The target is a DUF3846 domain-containing protein from unclassified Caudoviricetes: MTAQAKLLVVQPDGTAEVSTMNTDLATLKGIVGGFLEGLYAGDETFLLFNEEGKLKSLEPNHAADLVAADLVARNLGMKIAPWDVLAGPVIFCSVDEEGETRDVPGIALYAAAQLGLNLIEK

The starting design is a 94-residue minibinder: MAQIIRLELINGELIPEIIEVPESELSVPPRPPTRKSVAIGKEKSKRYIKRLGLREGDYFDAVAAETSLNIHARRRSGAVVFKFRVYLRPEDIN

Computed backbone of the complex, before any changes:
Amino acid sequence: MTAQAKLLVVQPDGTAEVSTMNTDLATLKGIVGGFLEGLYAGDETFLLFNEEGKLKSLEPNHAADLVAADLVARNLGMKIAPWDVLAGPVIFCSVDEEGETRDVPGIALYAAAQLGLNLIEK
Amino acid sequence: MAQIIRLELINGELIPEIIEVPESELSVPPRPPTRKSVAIGKEKSKRYIKRLGLREGDYFDAVAAETSLNIHARRRSGAVVFKFRVYLRPEDIN
């Protein structure tokens, strides 16, 4: 059986869903629509998204960009403008010491909610 | 030429080496590796050995940029199997 984790998935249209899902690589690739790329926004928070999103002309994910920038500020004490453009669906999660995808941290859910995203529990 | 960090899997451990590559091969302006950026690159990369099924001779290339380490996990052949970035404070990069 594949491990599960609570993930926050933010779509380019701003839809934000929190649900427990299988964390096998195939499931994660299915969510983002292609090969995975990762981003640590501090030690606790990991983002997964389509590595070819800009090349494949996936829709920019401005909501995810803003959440990511806010998390970098909160987690690292850095104030940066969001110019790292994420495209397509974005998964917010954490990563354990064995590289396994784990539950989205509370700080990420808080940041998303504070930025006005309507978090839909599934 | 720019310096980057190569972390090669040898006998179950990631062994760091600083190598030089043409700047034209890099997608971001590089910064020189430091002891701290090498250590962080190793720590973040070792998590993926098992998850990606990496074997002897597979490696990670880590490029220190202005605000992040940009890391590519590669098969021995050079094929990229996973990309990730780590946002880091200036004191962790410089």

At the site, a binder strand spanning F82 to Y87 pairs with the target strand running from L36 to Y40. The binder's first helix lies against target Y40 and the region from E97 to E100, while binder loops reach target L76 and M78. All structures and binding outcomes here are computed, not measured. Each step makes a substitution in the current lead, the best binder so far.

Q: What does F82Q do to the binder strand, where F82 rests against target L36, E37 and L48?

A: It is predicted to weaken binding greatly and is dropped. Q82 hydrogen-bonds to the backbone of target L36 but loses the ring's packing, and binder Y48 leaves target G99. A polar bond apparently cannot replace that nonpolar contact.

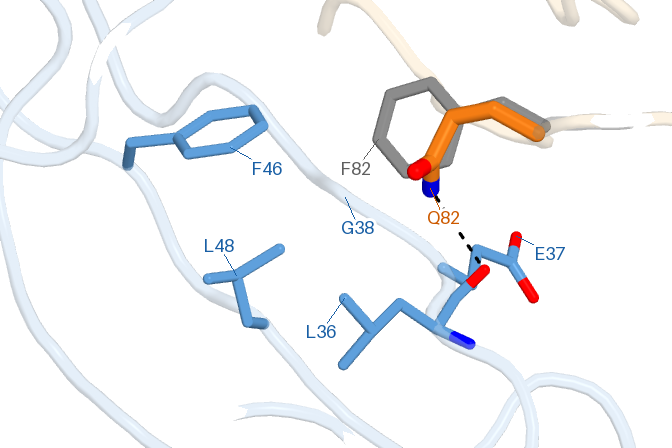
F82Q beside target L36, E37 and L48, with the old side chain gray, the new one orange and target residues blue. In every panel, a dashed line is a polar contact in that particular model; the description keeps to bonds found in a majority of the models.

Q: How does F82R, which replaces the same ring with a charged chain, fare?

A: The predicted loss is again large, so F82 stays. R82 touches only target L36. Binder Y48 shifts from target G99 to F46, and both Y48 and binder Y87 lose hydrogen bonds to target Y40. Charge probably suits this leucine-lined patch poorly.

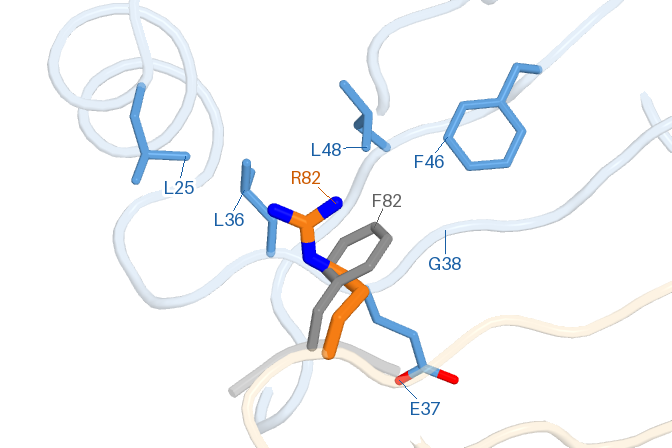
F82R with target L36, E37, F46 and L48.

Q: What about L88E, at a binder loop position that only grazes target L76 and M78?

A: It is predicted to be neutral and is not kept. E88 is just as peripheral, which may explain why its charge matters little.

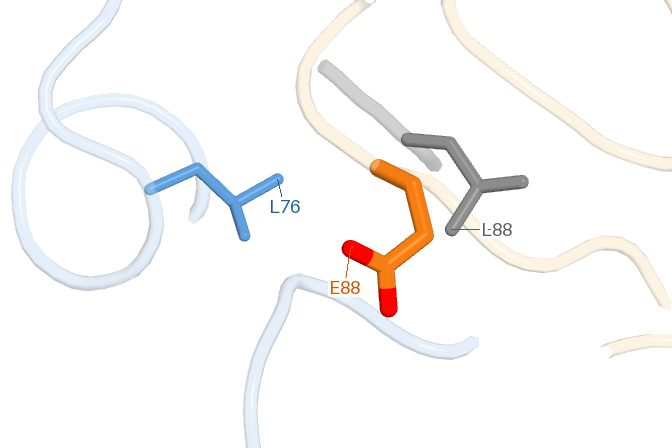
L88E near target L76.

Q: On the binder strand, Y87 contacts target L39, V72 and I80 and hydrogen-bonds to D84. What follows from Y87I?

A: The modelled interface improves, making this the current lead. I87 keeps the backbone bond to target Y40 and nestles among L39, V72, L76, M78, P82 and W83. The D84 hydrogen bond disappears, binder R85 loses its D84 salt bridge and L39 contact, and binder Y48 leaves target G99. A branched aliphatic chain seems to fit this hydrophobic pocket well enough to outweigh those losses.

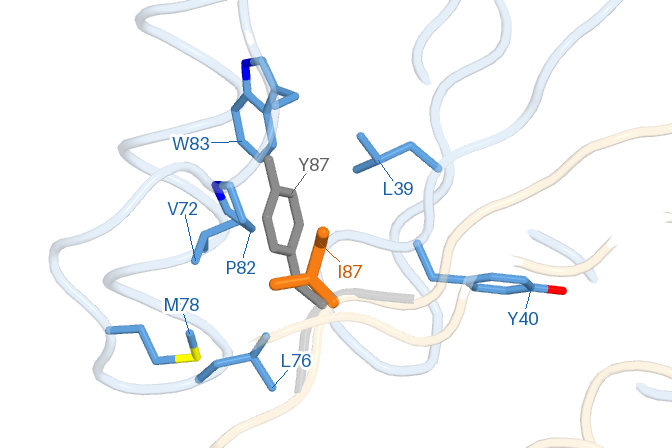
Y87I among target L39, V72, L76, M78, P82 and W83.

Q: In the binder helix, K44 lies against target Y40 and forms a salt bridge with D43. What is the effect of K44F?

A: It is computed to be favorable and joins Y87I in the current lead. F44 still contacts target Y40, though the salt bridge is gone and binder I87 no longer reaches target W83. An aromatic ring is plausibly a better partner for that tyrosine than lysine is.

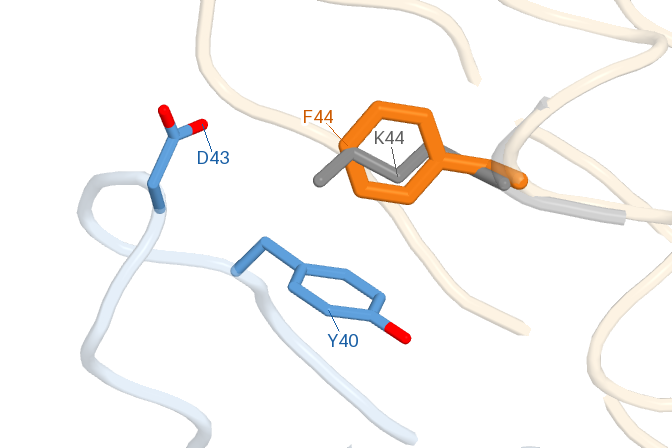
K44F with target Y40 and D43.

Q: Binder I87 now sits against target L39, V72 and L76. How does I87M compare?

A: The modelled interface holds steady, and I87 stays. M87 contacts target L39, Y40 and I80 with its backbone bond intact. Binder Y48 gains packing against target Y40 and G99, while binder T67 loses target M78. The pocket appears to accept another nonpolar chain that has no ring.

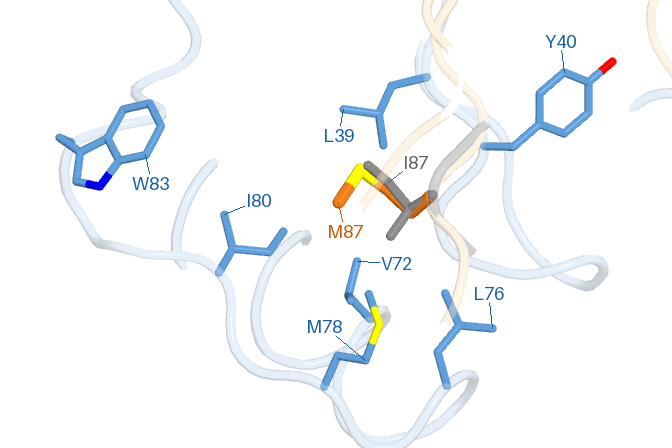
I87M among target L39, Y40, V72, L76 and I80.

Q: From the binder helix, R51 hydrogen-bonds to target T101 and the backbones of T23 and G99, forms a salt bridge with E100, and leans on L25, G99 and E100. What happens with R51Y?

A: It is predicted to be deleterious and is discarded. Y51 preserves the packing but none of the polar bonds, and binder K83 loses a salt bridge to target E51. Arginine's charge and hydrogen-bond donors probably matter beyond its bulk.

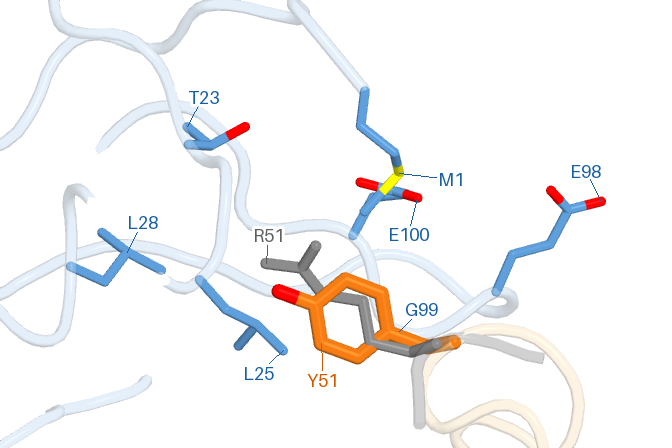
R51Y beside target T23, L25, G99 and E100.

Q: What does F82L do where the binder's ring meets target L36, E37 and L48?

A: The modelled interface deteriorates, so F82 remains. L82 only brushes target L36, although binder Y48 regains target G99. Taken with glutamine and arginine, this suggests that the position needs the ring's size and shape as well as its hydrophobicity.

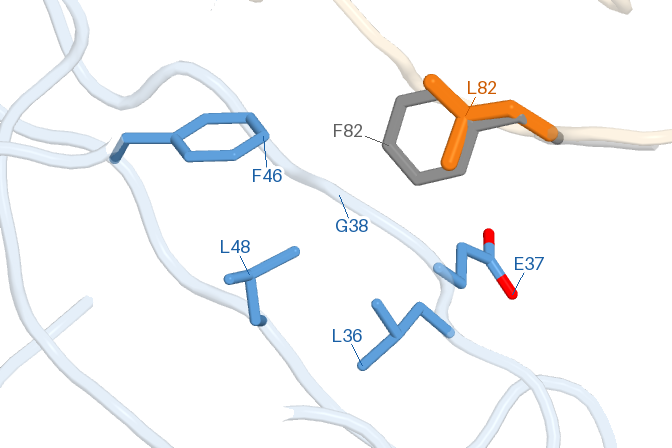
F82L with target L36, E37 and L48.

Q: How does I87F fare where the binder's isoleucine touches target L39, V72 and L76?

A: It is computed to be unfavorable and is set aside. F87 keeps the backbone bond and contacts target L39, V72 and I80, as the original tyrosine does. Both aromatics trail isoleucine, suggesting that a rigid, flat ring fits this pocket less well.

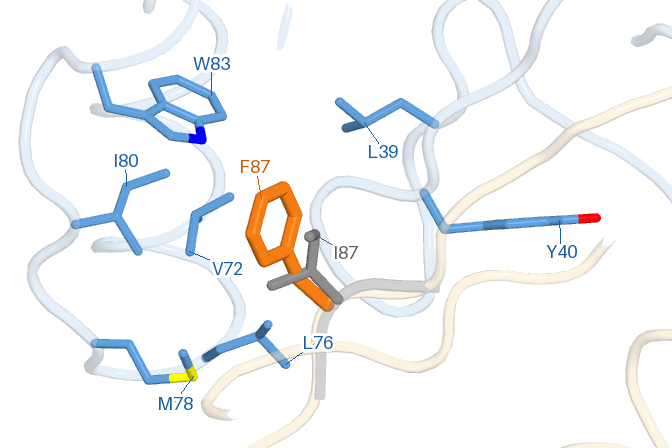
I87F among target L39, V72, L76 and I80.

Q: Y48, in the binder helix, hydrogen-bonds to target Y40. What if Y48F removes its hydroxyl?

A: Predicted binding is essentially unchanged, and Y48 is retained. F48 settles against target Y40, F46 and V95. Elsewhere, binder K50 forms a salt bridge with target E98 and binder F82 reaches target F46, while binder T67 loses target M78. The added contacts may offset the missing hydrogen bond.

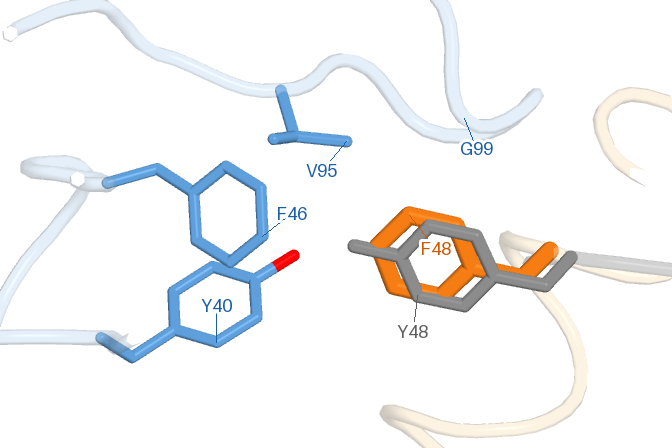
Y48F with target Y40, F46 and V95.

Q: I87Q puts an amide where the binder contacts target L39, V72 and L76. What is the result?

A: The step brings a predicted loss and is not carried forward. Q87 holds the backbone bond to target Y40 but packs against L39 alone. A polar group is likely a poor match for these hydrophobic surroundings, even with the strands still paired.

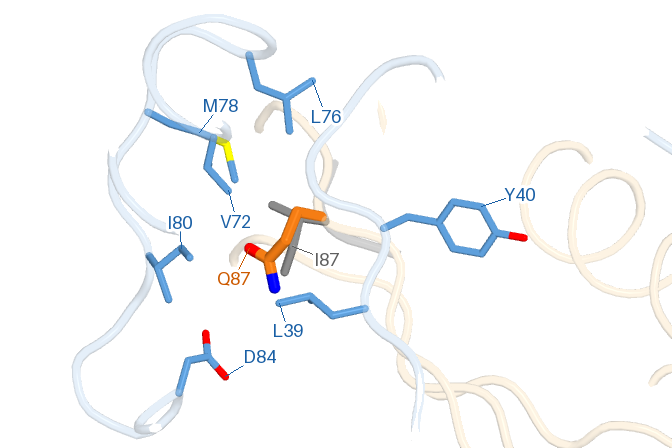
I87Q among target L39, Y40, V72 and L76.

Q: Binder loop residue T67 touches target M78. What does T67M change?

A: The computed effect is neutral, leaving the current lead in place. M67 extends to target I80 and P82 as well as M78, binder K50 pairs with target E98, and binder I87 regains target W83. The contacts do not explain why these additions bring no predicted gain.

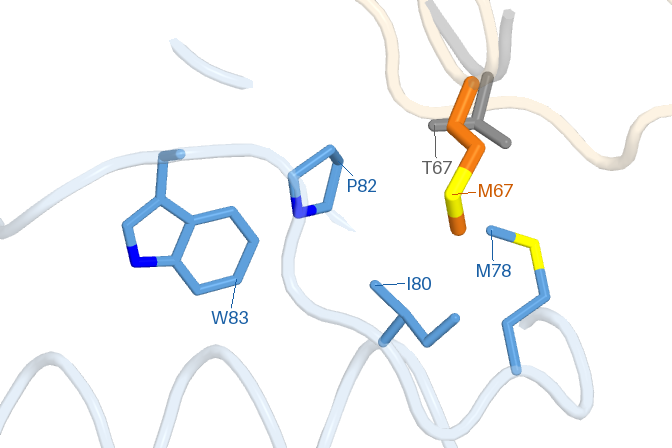
T67M beside target M78, I80 and P82.

Q: R89, in the loop after the binder strand, lies against target L76 and M78. How does R89Y turn out?

A: The modelled interface deteriorates sharply, and R89 stays. Y89 touches the same target residues, and binder Y48 picks up target G99, so the contacts offer no clear cause. Arginine's charge or flexibility may matter here.

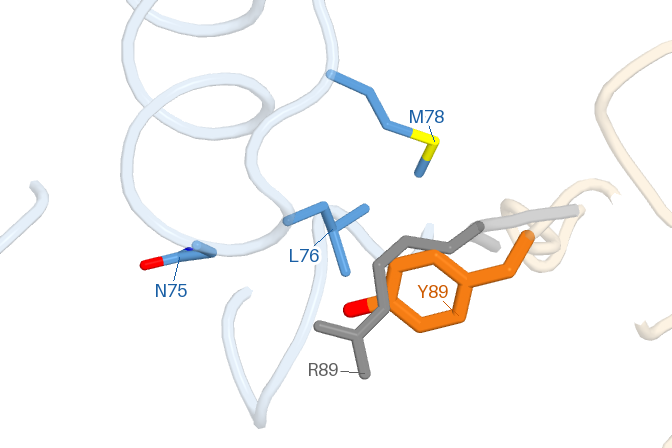
R89Y near target N75, L76 and M78.

Q: What comes of R47P, at a binder helix position resting on target E97?

A: There is neither a predicted gain nor a loss, and it is not adopted. P47 contacts target E97 and E98, binder K50 forms a salt bridge with E98, and binder F82 reaches target F46. Proline often disrupts helices, yet no net cost shows in this model.

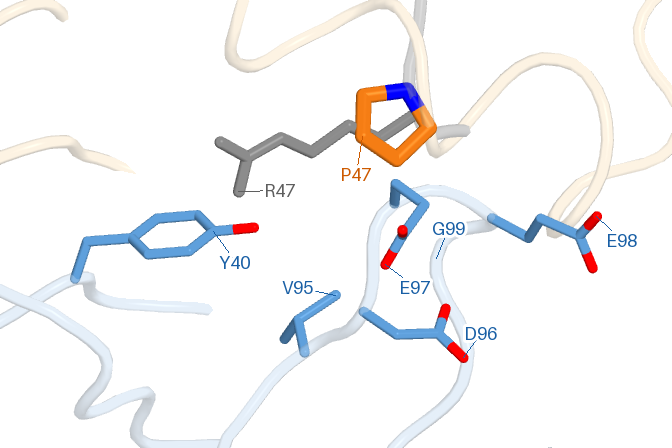
R47P with target E97 and E98.

Q: What happens when R89F replaces the binder arginine that contacts target L76 and M78?

A: It is predicted to be strongly deleterious and is rejected. F89 retains only target L76. Binder I87 loses its backbone bond to target Y40 and binder F82 loses target E37, although I87 gains target M78 and binder Y48 gains target G99. Disturbed strand pairing may contribute, but tyrosine fares similarly without it, so the shared cause is more likely the loss of arginine or the arrival of a ring.

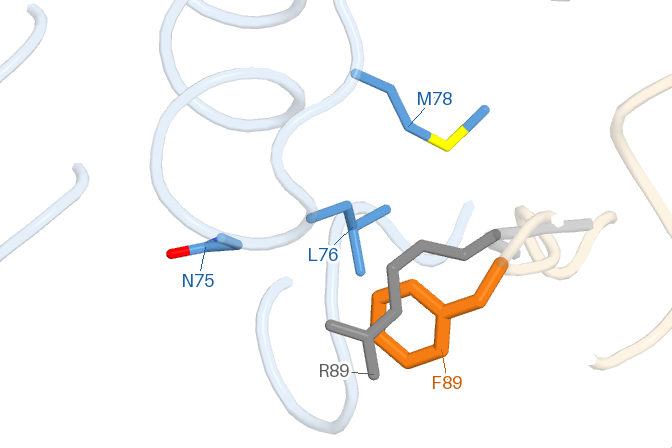
R89F near target N75, L76 and M78.

Q: On the binder strand, K83 touches target E37 and E51, with a salt bridge to E51 and a backbone bond to G38. What does K83R do?

A: It is predicted to be neutral, so K83 remains. R83 keeps both bonds and the E37 contact, while packing against E51 lapses and binder T67 leaves target M78. Either positive side chain seems to serve.

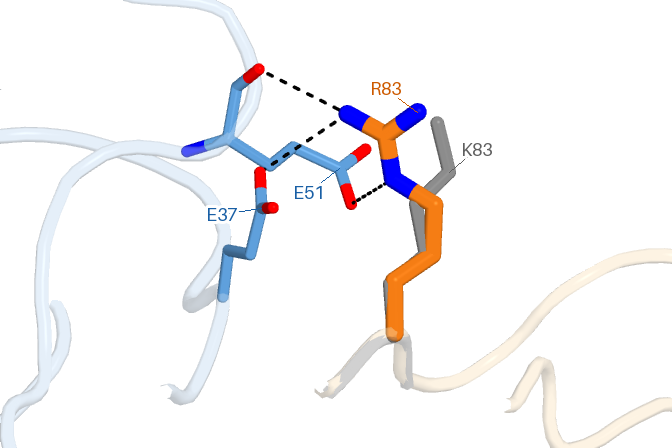
K83R with target E37 and E51.

The best design overall carries K44F/Y87I, with a confidently modelled interface and a large predicted gain over the start: MAQIIRLELINGELIPEIIEVPESELSVPPRPPTRKSVAIGKEFSKRYIKRLGLREGDYFDAVAAETSLNIHARRRSGAVVFKFRVILRPEDIN

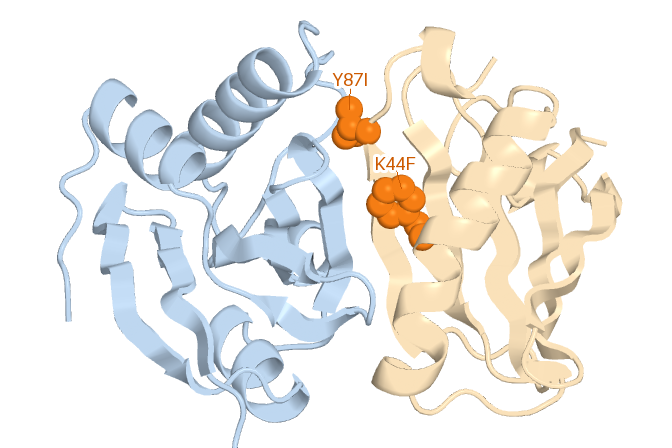
The final complex, with the target pale blue, the binder pale orange and the K44F/Y87I side chains as orange spheres.

Against this target, the predictions favor a binder strand paired with the backbone of target G38 and Y40, anchored by a different kind of nonpolar side chain at each end. Binder position 82 prefers phenylalanine against target L36 and L48. Position 87 prefers isoleucine, or equally methionine, in the pocket around target L39. Between them, positive binder residues at 83 and 85 meet target E51 and E37. In the binder helix, the models favor phenylalanine at 44 against target Y40 and arginine at 51 for the polar network around target E100. Arginine is also preferred at binder loop position 89, for less clear reasons.

The predictions argue against polar or smaller side chains at binder position 82, aromatic or polar ones at 87, tyrosine at 51 and aromatics at 89. Positions 47, 48, 67, 83 and 88 tolerate the substitutions tried, but extra contacts alone do not ensure a predicted gain.